# Side-chain changes in a minibinder against a SnoaL-like domain-containing protein

Target, a SnoaL-like domain-containing protein: MSIAAPTNTRTVVEELLRRIGEGDPERIAELYAEQGDWKLGWPEAEHGRTATPWIRHRSTRADAAAHYRQLAEHHVPELVATEVERILIDGSDAVVLGEIRQTARPTGRAYQARFALHLTVEDGLVTRHHVYEDSLAVAQAFEAEK

Starting minibinder: MSEQIRENVARNKRGLRILLEANPSLDPEIRRVAETSDDLAELSRALRRAYRRMVRQGASLELLLAAAPFYFIQ

The two are predicted to dock like this:
């Protein structure tokens, strides 16, 4: 366990956000349980697979590291201006609310996507990572044609 | 400059000013960028450098959340 003895939801979520801000995928992943419930979907049957490999369901701590690595690889880090607007806590659950403001590296398109990130914390580790976001904005930013 | 890029510049300038107010002794280059730059990439690099320094110095999470762009929250 990488995080020294925090047992409450807020402390773990705030440390997660701190590490996301630092930008080291391996250190971020250390806050996730070895096995967890990771949901981030796209309606592939209706709209085909987009060039956004991080948008998929996952389960392992290694998957969490890959998620943050893939995000960094597919965006222009110097053009990030994401805003966290609110953190809501209810027991072991948290919802982080805000607006993603990033630029897609393959297309050069800047985009905004409001998001809610539902996290559950158990035994000092994140066991649920469910993303609700403006998936159309993200998909359009990564669309290859103009 | 697009309206979205202007908003992003303003957001990152605000974040950088928050960190500079909390720690005026940050690298002078960071202050120069905060005061004179309209380049989003330059601002973002300065903000990330300041953020990492403040984390190492034990800055409160409340301060860091108010300032940070929170790379890649998805």
């Amino acid at each position: 366990m990488s995080i020294a003895a925090p047992t409450n939801t807020r402390t773990v979520v705030e440390e997660l956000l701190r590490r996301i801000g630092e930008g080291d995928p391996e250190r971020i992943a250390e806050l996730y349980a070895e096995q967890g419930d990771w949901k981030l979907g796209w309606p592939e049957a209706e709209h085909g697979r987009t060039a956004t490999p991080w948008i998929r369901h996952r389960s392992t701590r290694a998957d969490a590291a890959a998620h943050y690595r893939q995000l960094a690889e597919h965006h222009v880090p110097e053009l990030v201006a994401t805003e966290v607007e609110r953190i809501l806590i209810d027991g072991s659950d948290a919802v982080v609310l805000g607006e993603i403001r990033q630029t897609a590296r393959p297309t050069g398109r800047a985009y905004q996507a409001r998001f809610a990130l539902h996290l559950t914390v158990e035994d000092g580790l994140v066991t649920r990572h469910h993303v609700y976001e403006d998936s159309l904005a993200v998909a359009q930013a990564f669309e290859a044609e103009k | 400059m697009s309206e979205q890029i202007r908003e992003n510049v303003a957001r990152n300038k605000r974040g950088l000013r928050i960190l500079l107010e909390a720690n005026p002794s940050l690298d002078p280059e960071i202050r120069r960028v905060a005061e004179t730059s309209d380049d989003l990439a330059e601002l973002s690099r300065a903000l990330r450098r300041a953020y990492r320094r403040m984390v190492r110095q034990g800055a409160s999470l409340e301060l860091l959340l108010a300032a940070a762009p929170f790379y890649f929250i998805q």

Every structure described here, and every gain, loss or neutral effect, was computed rather than measured.

## 1. N8F and A41R

The starting binder was the first template. Its Asn8, in helix 1, lay against target Ala81 and Arg101, and its Ala41, in helix 3, against target Glu78. With both changed, the design ranked worse.

Arg41 kept the Glu78 contact, but Phe8 only grazed that same residue, and binder Gln4 left target residues 110–112. The bulky ring may have displaced helix 1, although either change could have contributed.

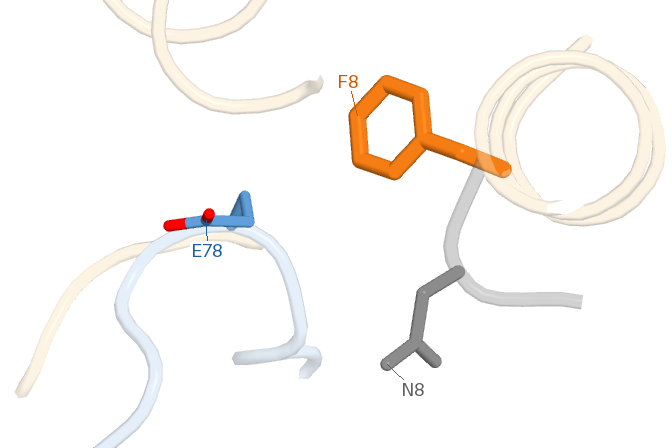
N8F near target Glu78, with the old binder laid onto the new pose: old side chain gray, new one orange, target blue. These views use one predicted model apiece and draw its polar contacts as dashes; the text counts only contacts that most of the models share.

## 2. R48P and F70H

Binder Arg48, in helix 3, hydrogen-bonded to the backbone of target Glu22, while Phe70, in the binder's C-terminal tail, rested on target Leu17 and Val84. Computed binding went down sharply.

The complex could not be modelled reliably. Proline tends to break helices, and histidine is a polar partner for two aliphatic side chains, so both were plausible causes.

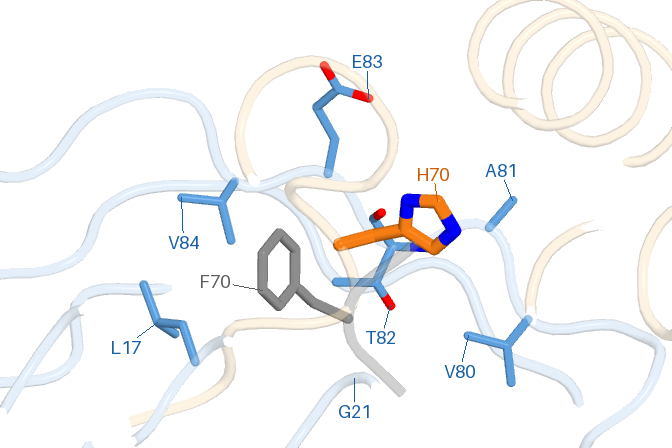
F70H laid onto the template's pose, among target Leu17, Gly21 and Val80 through Val84.

## 3. N8F

Here binder Asn8, the neighbour of target Ala81 and Arg101, was changed alone. This was predicted to be strongly deleterious.

No dependable binding mode emerged, suggesting that this template accommodated the ring poorly. A41R had apparently softened the damage in design 1, for reasons the contacts did not reveal.

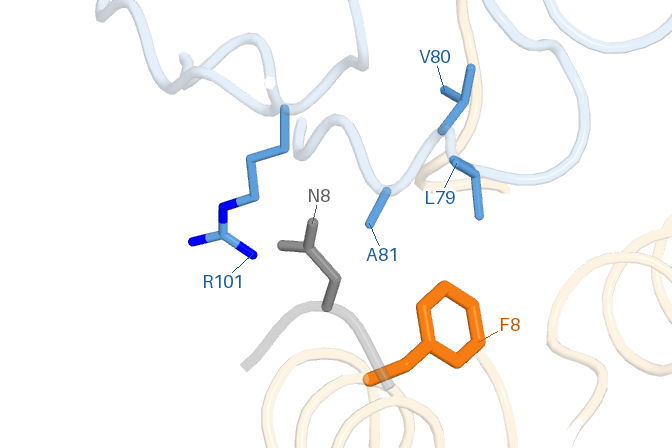
N8F laid onto the template's pose, beside target Leu79, Val80, Ala81 and Arg101.

## 4. N12I

In binder helix 1, Asn12 hydrogen-bonded to the backbone of target Val80 and touched Ala81. Isoleucine was predicted to be neutral and was not carried forward.

Ile12 retained the Ala81 contact without the hydrogen bond, and binder Ser44 lost its bond to target Pro77. New packing of binder Leu65 against target Glu14, and of binder Phe70 against target Thr82, may have compensated.

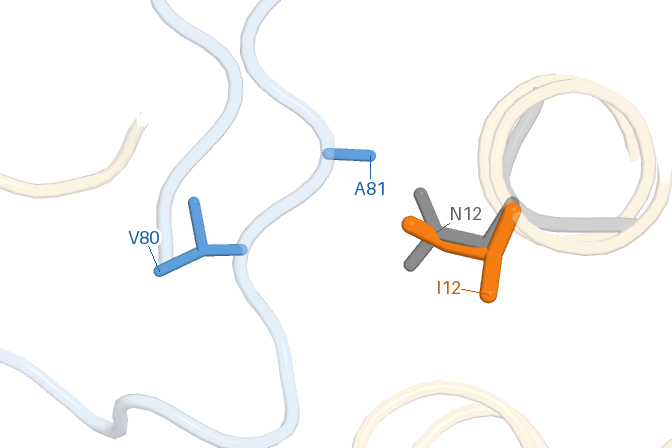
N12I beside target Val80 and Ala81.

## 5. Y51F

Tyr51, in binder helix 3, covered target Gly21 and Glu22 and hydrogen-bonded to the backbone of Arg18. Removing its hydroxyl left computed binding about level, and the template stood.

Phe51 still covered both residues, so the ring's packing probably mattered more than the hydrogen bond.

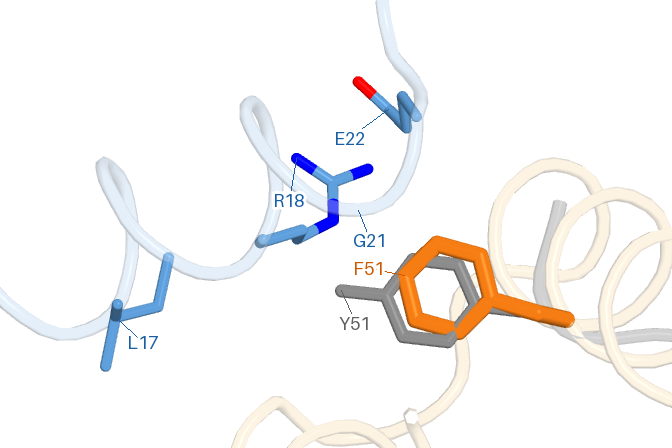
Y51F with target Leu17, Arg18, Gly21 and Glu22.

## 6. R11F

From binder helix 1, Arg11 formed a salt bridge with target Glu83, bonded to the Thr82 backbone and touched Ala81. The design ranked about the same and was not adopted.

Phe11 kept only the Ala81 contact. The lost polar interactions may have been worth little, as is common where water competes for them.

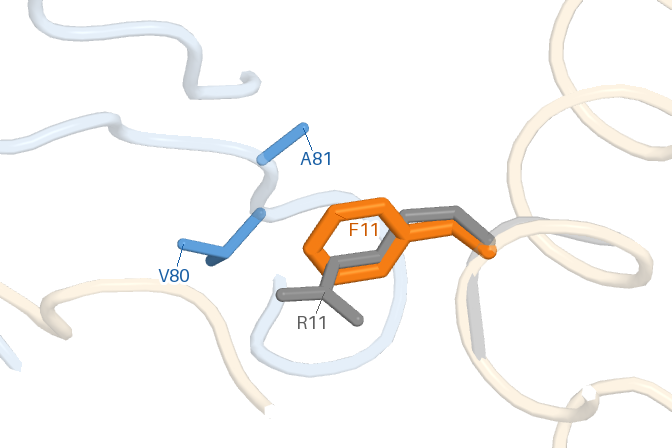
R11F near target Val80 and Ala81, with the old binder laid onto the new pose.

## 7. N12G and L61H

Binder Asn12 contacted target Val80 and Ala81, while Leu61, in binder helix 4, leaned on target Glu14 and Arg18. The double change underperformed in silico.

The binder's placement was too uncertain to assign contacts. Glycine may have loosened helix 1, or histidine may have fitted the aliphatic stems of Glu14 and Arg18 less well than leucine.

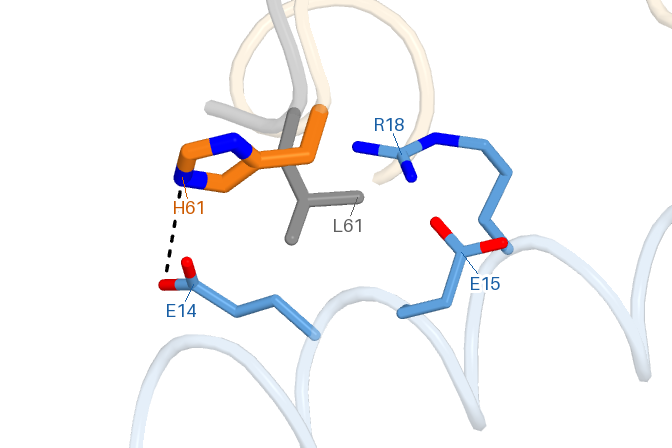
L61H with target Glu14, Glu15 and Arg18.

## 8. Y51L and L61D

Both binder positions faced one target helix: Tyr51 at Arg18, Gly21 and Glu22, and Leu61 at Glu14 and Arg18. This design was expected to be a weaker binder.

Leu51 made no consistent contact, and binder Arg52 lost its bond to target Glu22. Asp61 gained a salt bridge with target Arg18 but sat near the negative Glu14. Lost packing, repulsion or both probably outweighed the new bridge.

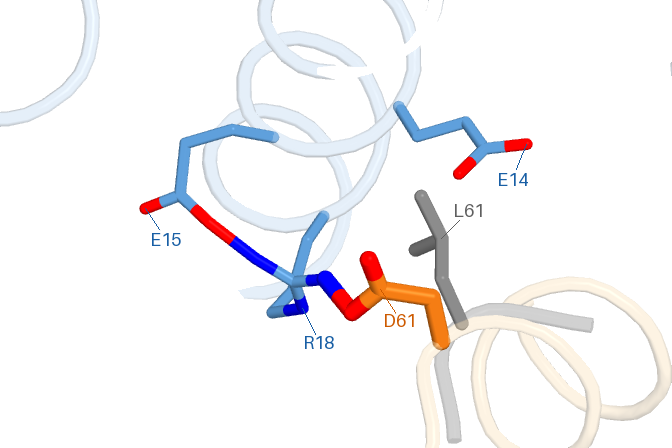
L61D with target Glu14, Glu15 and Arg18.

## 9. F72W

Phe72, in the binder's tail, nestled among target Leu71, Ala72, His75 and Gln102. Enlarging the ring was predicted to be neutral, so the template kept phenylalanine.

Trp72 held on to target Leu71 and Ala72 and traded the other two for Gly23 and Tyr68, apparently an even exchange.

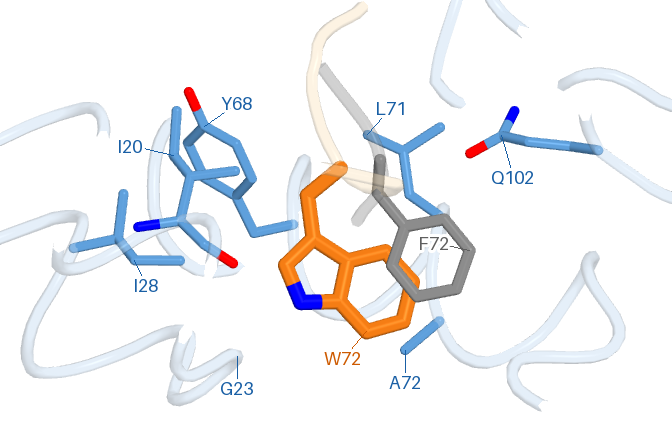
F72W among target residues including Gly23, Tyr68, Leu71, Ala72 and Gln102.

## 10. R52Y

Arg52, in binder helix 3, hydrogen-bonded to the backbone of target Glu22. With tyrosine there, computed binding went down.

Tyr52 bonded to the backbones of both target Gly21 and Glu22, but binder Ser44, Arg45 and Tyr51 lost contacts with target Pro77, Glu78 and Glu22, respectively. Fitting the ring may have shifted helix 3, and it also removed a positive charge near an acidic residue.

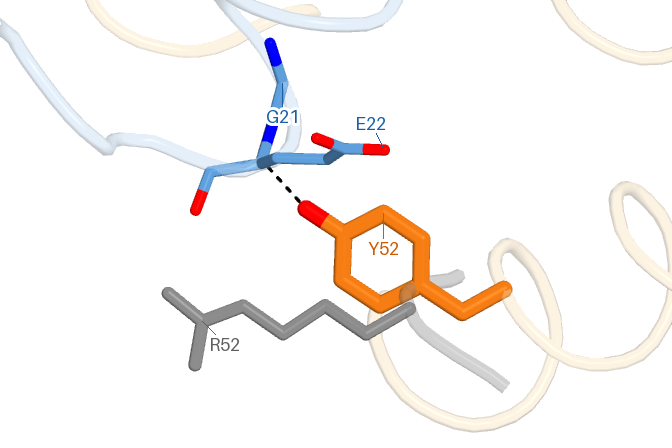
R52Y beside target Gly21 and Glu22.

## 11. Q4V

Gln4, early in binder helix 1, lay along target Ala110, Tyr111 and Gln112 and bonded to the Tyr111 backbone. The design roughly matched the template in silico and did not replace it.

Val4 preserved the packing without that bond. Binder Glu7 gained a hydrogen bond to target Gln112, perhaps offsetting this loss and some reduced packing by helix 3.

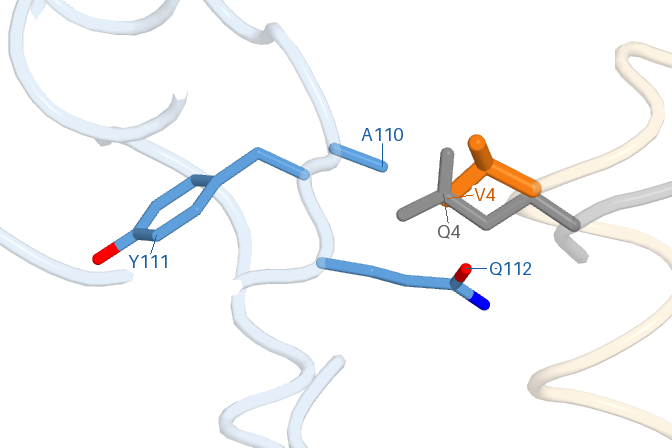
Q4V against target Ala110, Tyr111 and Gln112.

## 12. N12I and F70M

Binder Asn12 contacted target Val80 and Ala81, and binder Phe70 rested on target Leu17 and Val84. Computed binding went up sharply, and this design became the template.

Met70 kept both hydrophobic partners, added target Ile20 and formed a backbone-to-backbone hydrogen bond with target Thr82. Ile12 merely brushed target Glu78. Elsewhere in helix 1, Asn8 met target Leu79 and Gln4 left target residues 110–112.

Because N12I alone had been neutral, F70M probably drove the gain, though it may have needed its partner. A flexible methionine could have let the tail settle more closely than a rigid ring allowed.

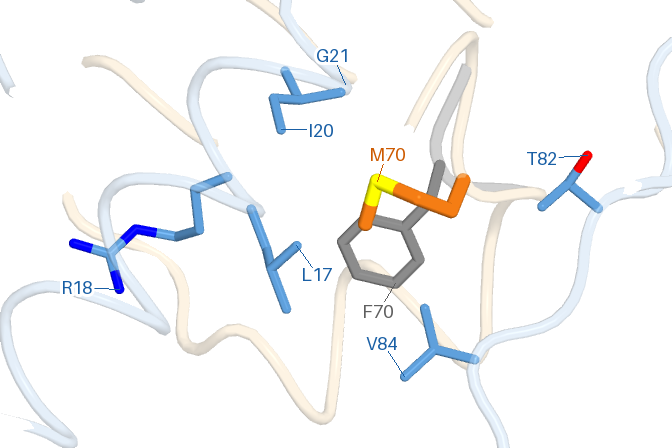
F70M among target Leu17, Arg18, Ile20, Gly21, Thr82 and Val84.

## 13. L40K

In the new template, Leu40 of helix 3 sat against target Glu78. Lysine there was predicted to be deleterious.

Lys40 only skimmed target Glu78 and Leu79 and formed no salt bridge. Binder Asn8 and Leu65 lost their packing, although binder Arg56 gained a bridge to target Asp24. Nonpolar contact with Glu78 seemed more useful here than an opposite charge.

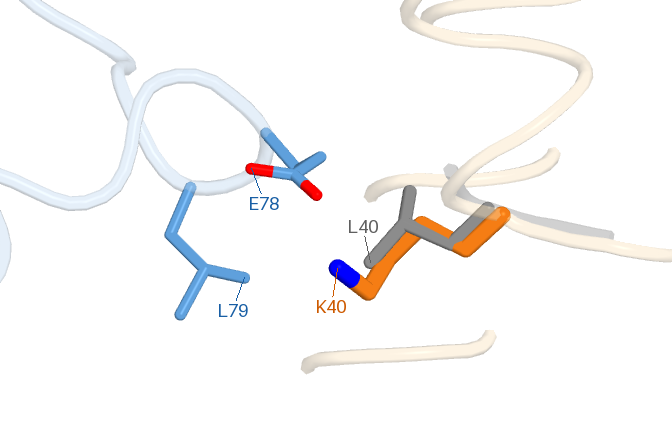
L40K near target Glu78 and Leu79.

## 14. N8F

Binder Asn8 now touched target Leu79. The phenylalanine design outperformed the template in silico and took its place.

Phe8 spread across target Leu79, Val80 and Ala81, a nonpolar stretch of loop suited to an aromatic ring. The same change had been strongly unfavorable in design 3, so N12I and F70M had probably repositioned helix 1 enough for it to fit.

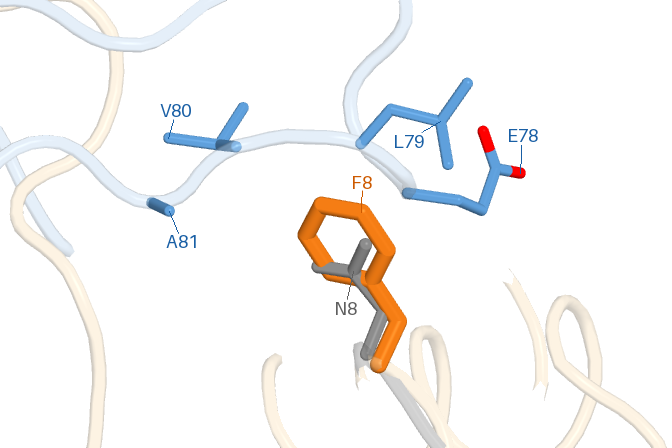
N8F alongside target Glu78, Leu79, Val80 and Ala81.

## 15. M70Y

Binder Met70 contacted target Leu17, Ile20, Thr82 and Val84, with its backbone bonded to Thr82. Tyrosine was expected to make a weaker binder.

Tyr70 made only glancing contacts and lost the backbone bond, while binder Tyr71 moved onto target Leu17 and Ile20. Binder Val55 and Ala59 also lost their bonds to target Arg18. As the phenylalanine and histidine designs had hinted, rings seemed to suit this site less well than methionine.

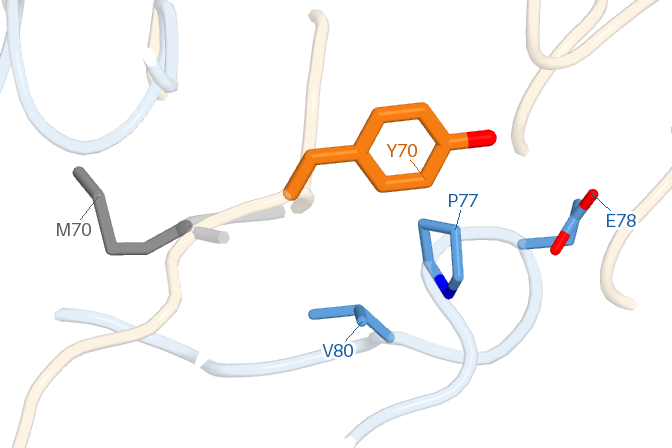
M70Y near target Pro77, Glu78 and Val80, with the old binder laid onto the new pose.

## 16. R48Y and G58D

Binder Arg48 lightly touched target Glu22 and Gly23, and Gly58, in the loop after binder helix 3, grazed target Arg18. The design ranked far worse.

Tyr48 scarcely reached target Gly21, and Asp58 lay near the like-charged target Glu15. The backbone bonds from binder Val55 and Ala59 to target Arg18 disappeared. Repulsion or the loss of glycine's flexibility may have distorted the loop, but removing Arg48 could also have contributed.

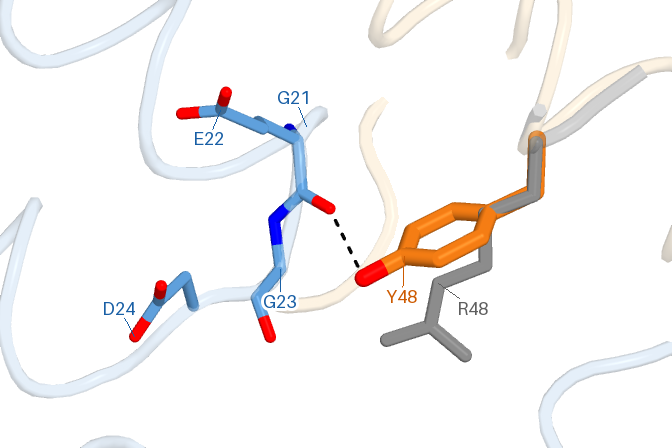
R48Y near target Gly21, Glu22, Gly23 and Asp24.

## What the predictions favor

The best was design 14, which carried N8F, N12I and F70M and ranked far better than the start, with a confidently modelled interface.

Final sequence: MSEQIREFVARIKRGLRILLEANPSLDPEIRRVAETSDDLAELSRALRRAYRRMVRQGASLELLLAAAPMYFIQ

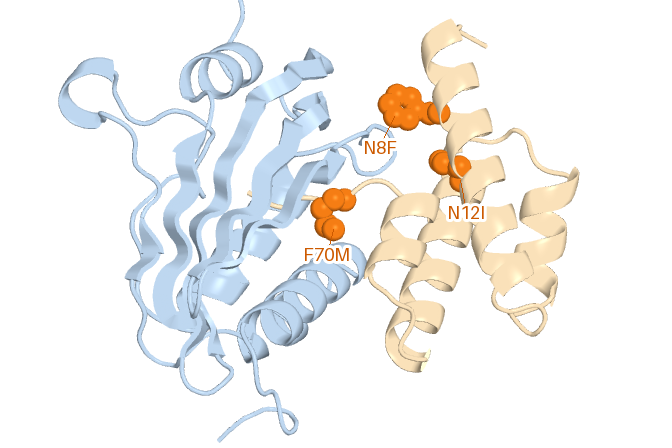
The whole final complex, with the target pale blue, the binder pale orange and the side chains changed by N8F, N12I and F70M as orange spheres.

The predictions favor a largely hydrophobic binder tail. Flexible Met70 fits among target Leu17, Ile20 and Val84 and pairs its backbone with Thr82. Binder position 72 accepts either phenylalanine or tryptophan, Ile73 reaches target Phe115 and Leu117, and Gln74 hydrogen-bonds to target His67, Gln102 and Glu133.

Along the target loop from Glu78 to Ala81, they favor nonpolar binder residues: Leu40, and Phe8 once Ile12 and Met70 are present. Against the target helix from Glu14 to Glu22, they favor an aromatic ring at binder position 51, arginine at 52 and probably leucine at 61, with the backbone at 55 and 59 free to bond to target Arg18. Binder positions 4, 11 and 12 each tolerated a hydrophobic replacement in the starting template.

They disfavor lysine at binder position 40, tyrosine at 52 and rings at 70. Less certainly, since these changes came in pairs, they also disfavor replacing Arg48, putting proline or glycine within the binder's helices, and placing acidic side chains near target Glu14 and Glu15.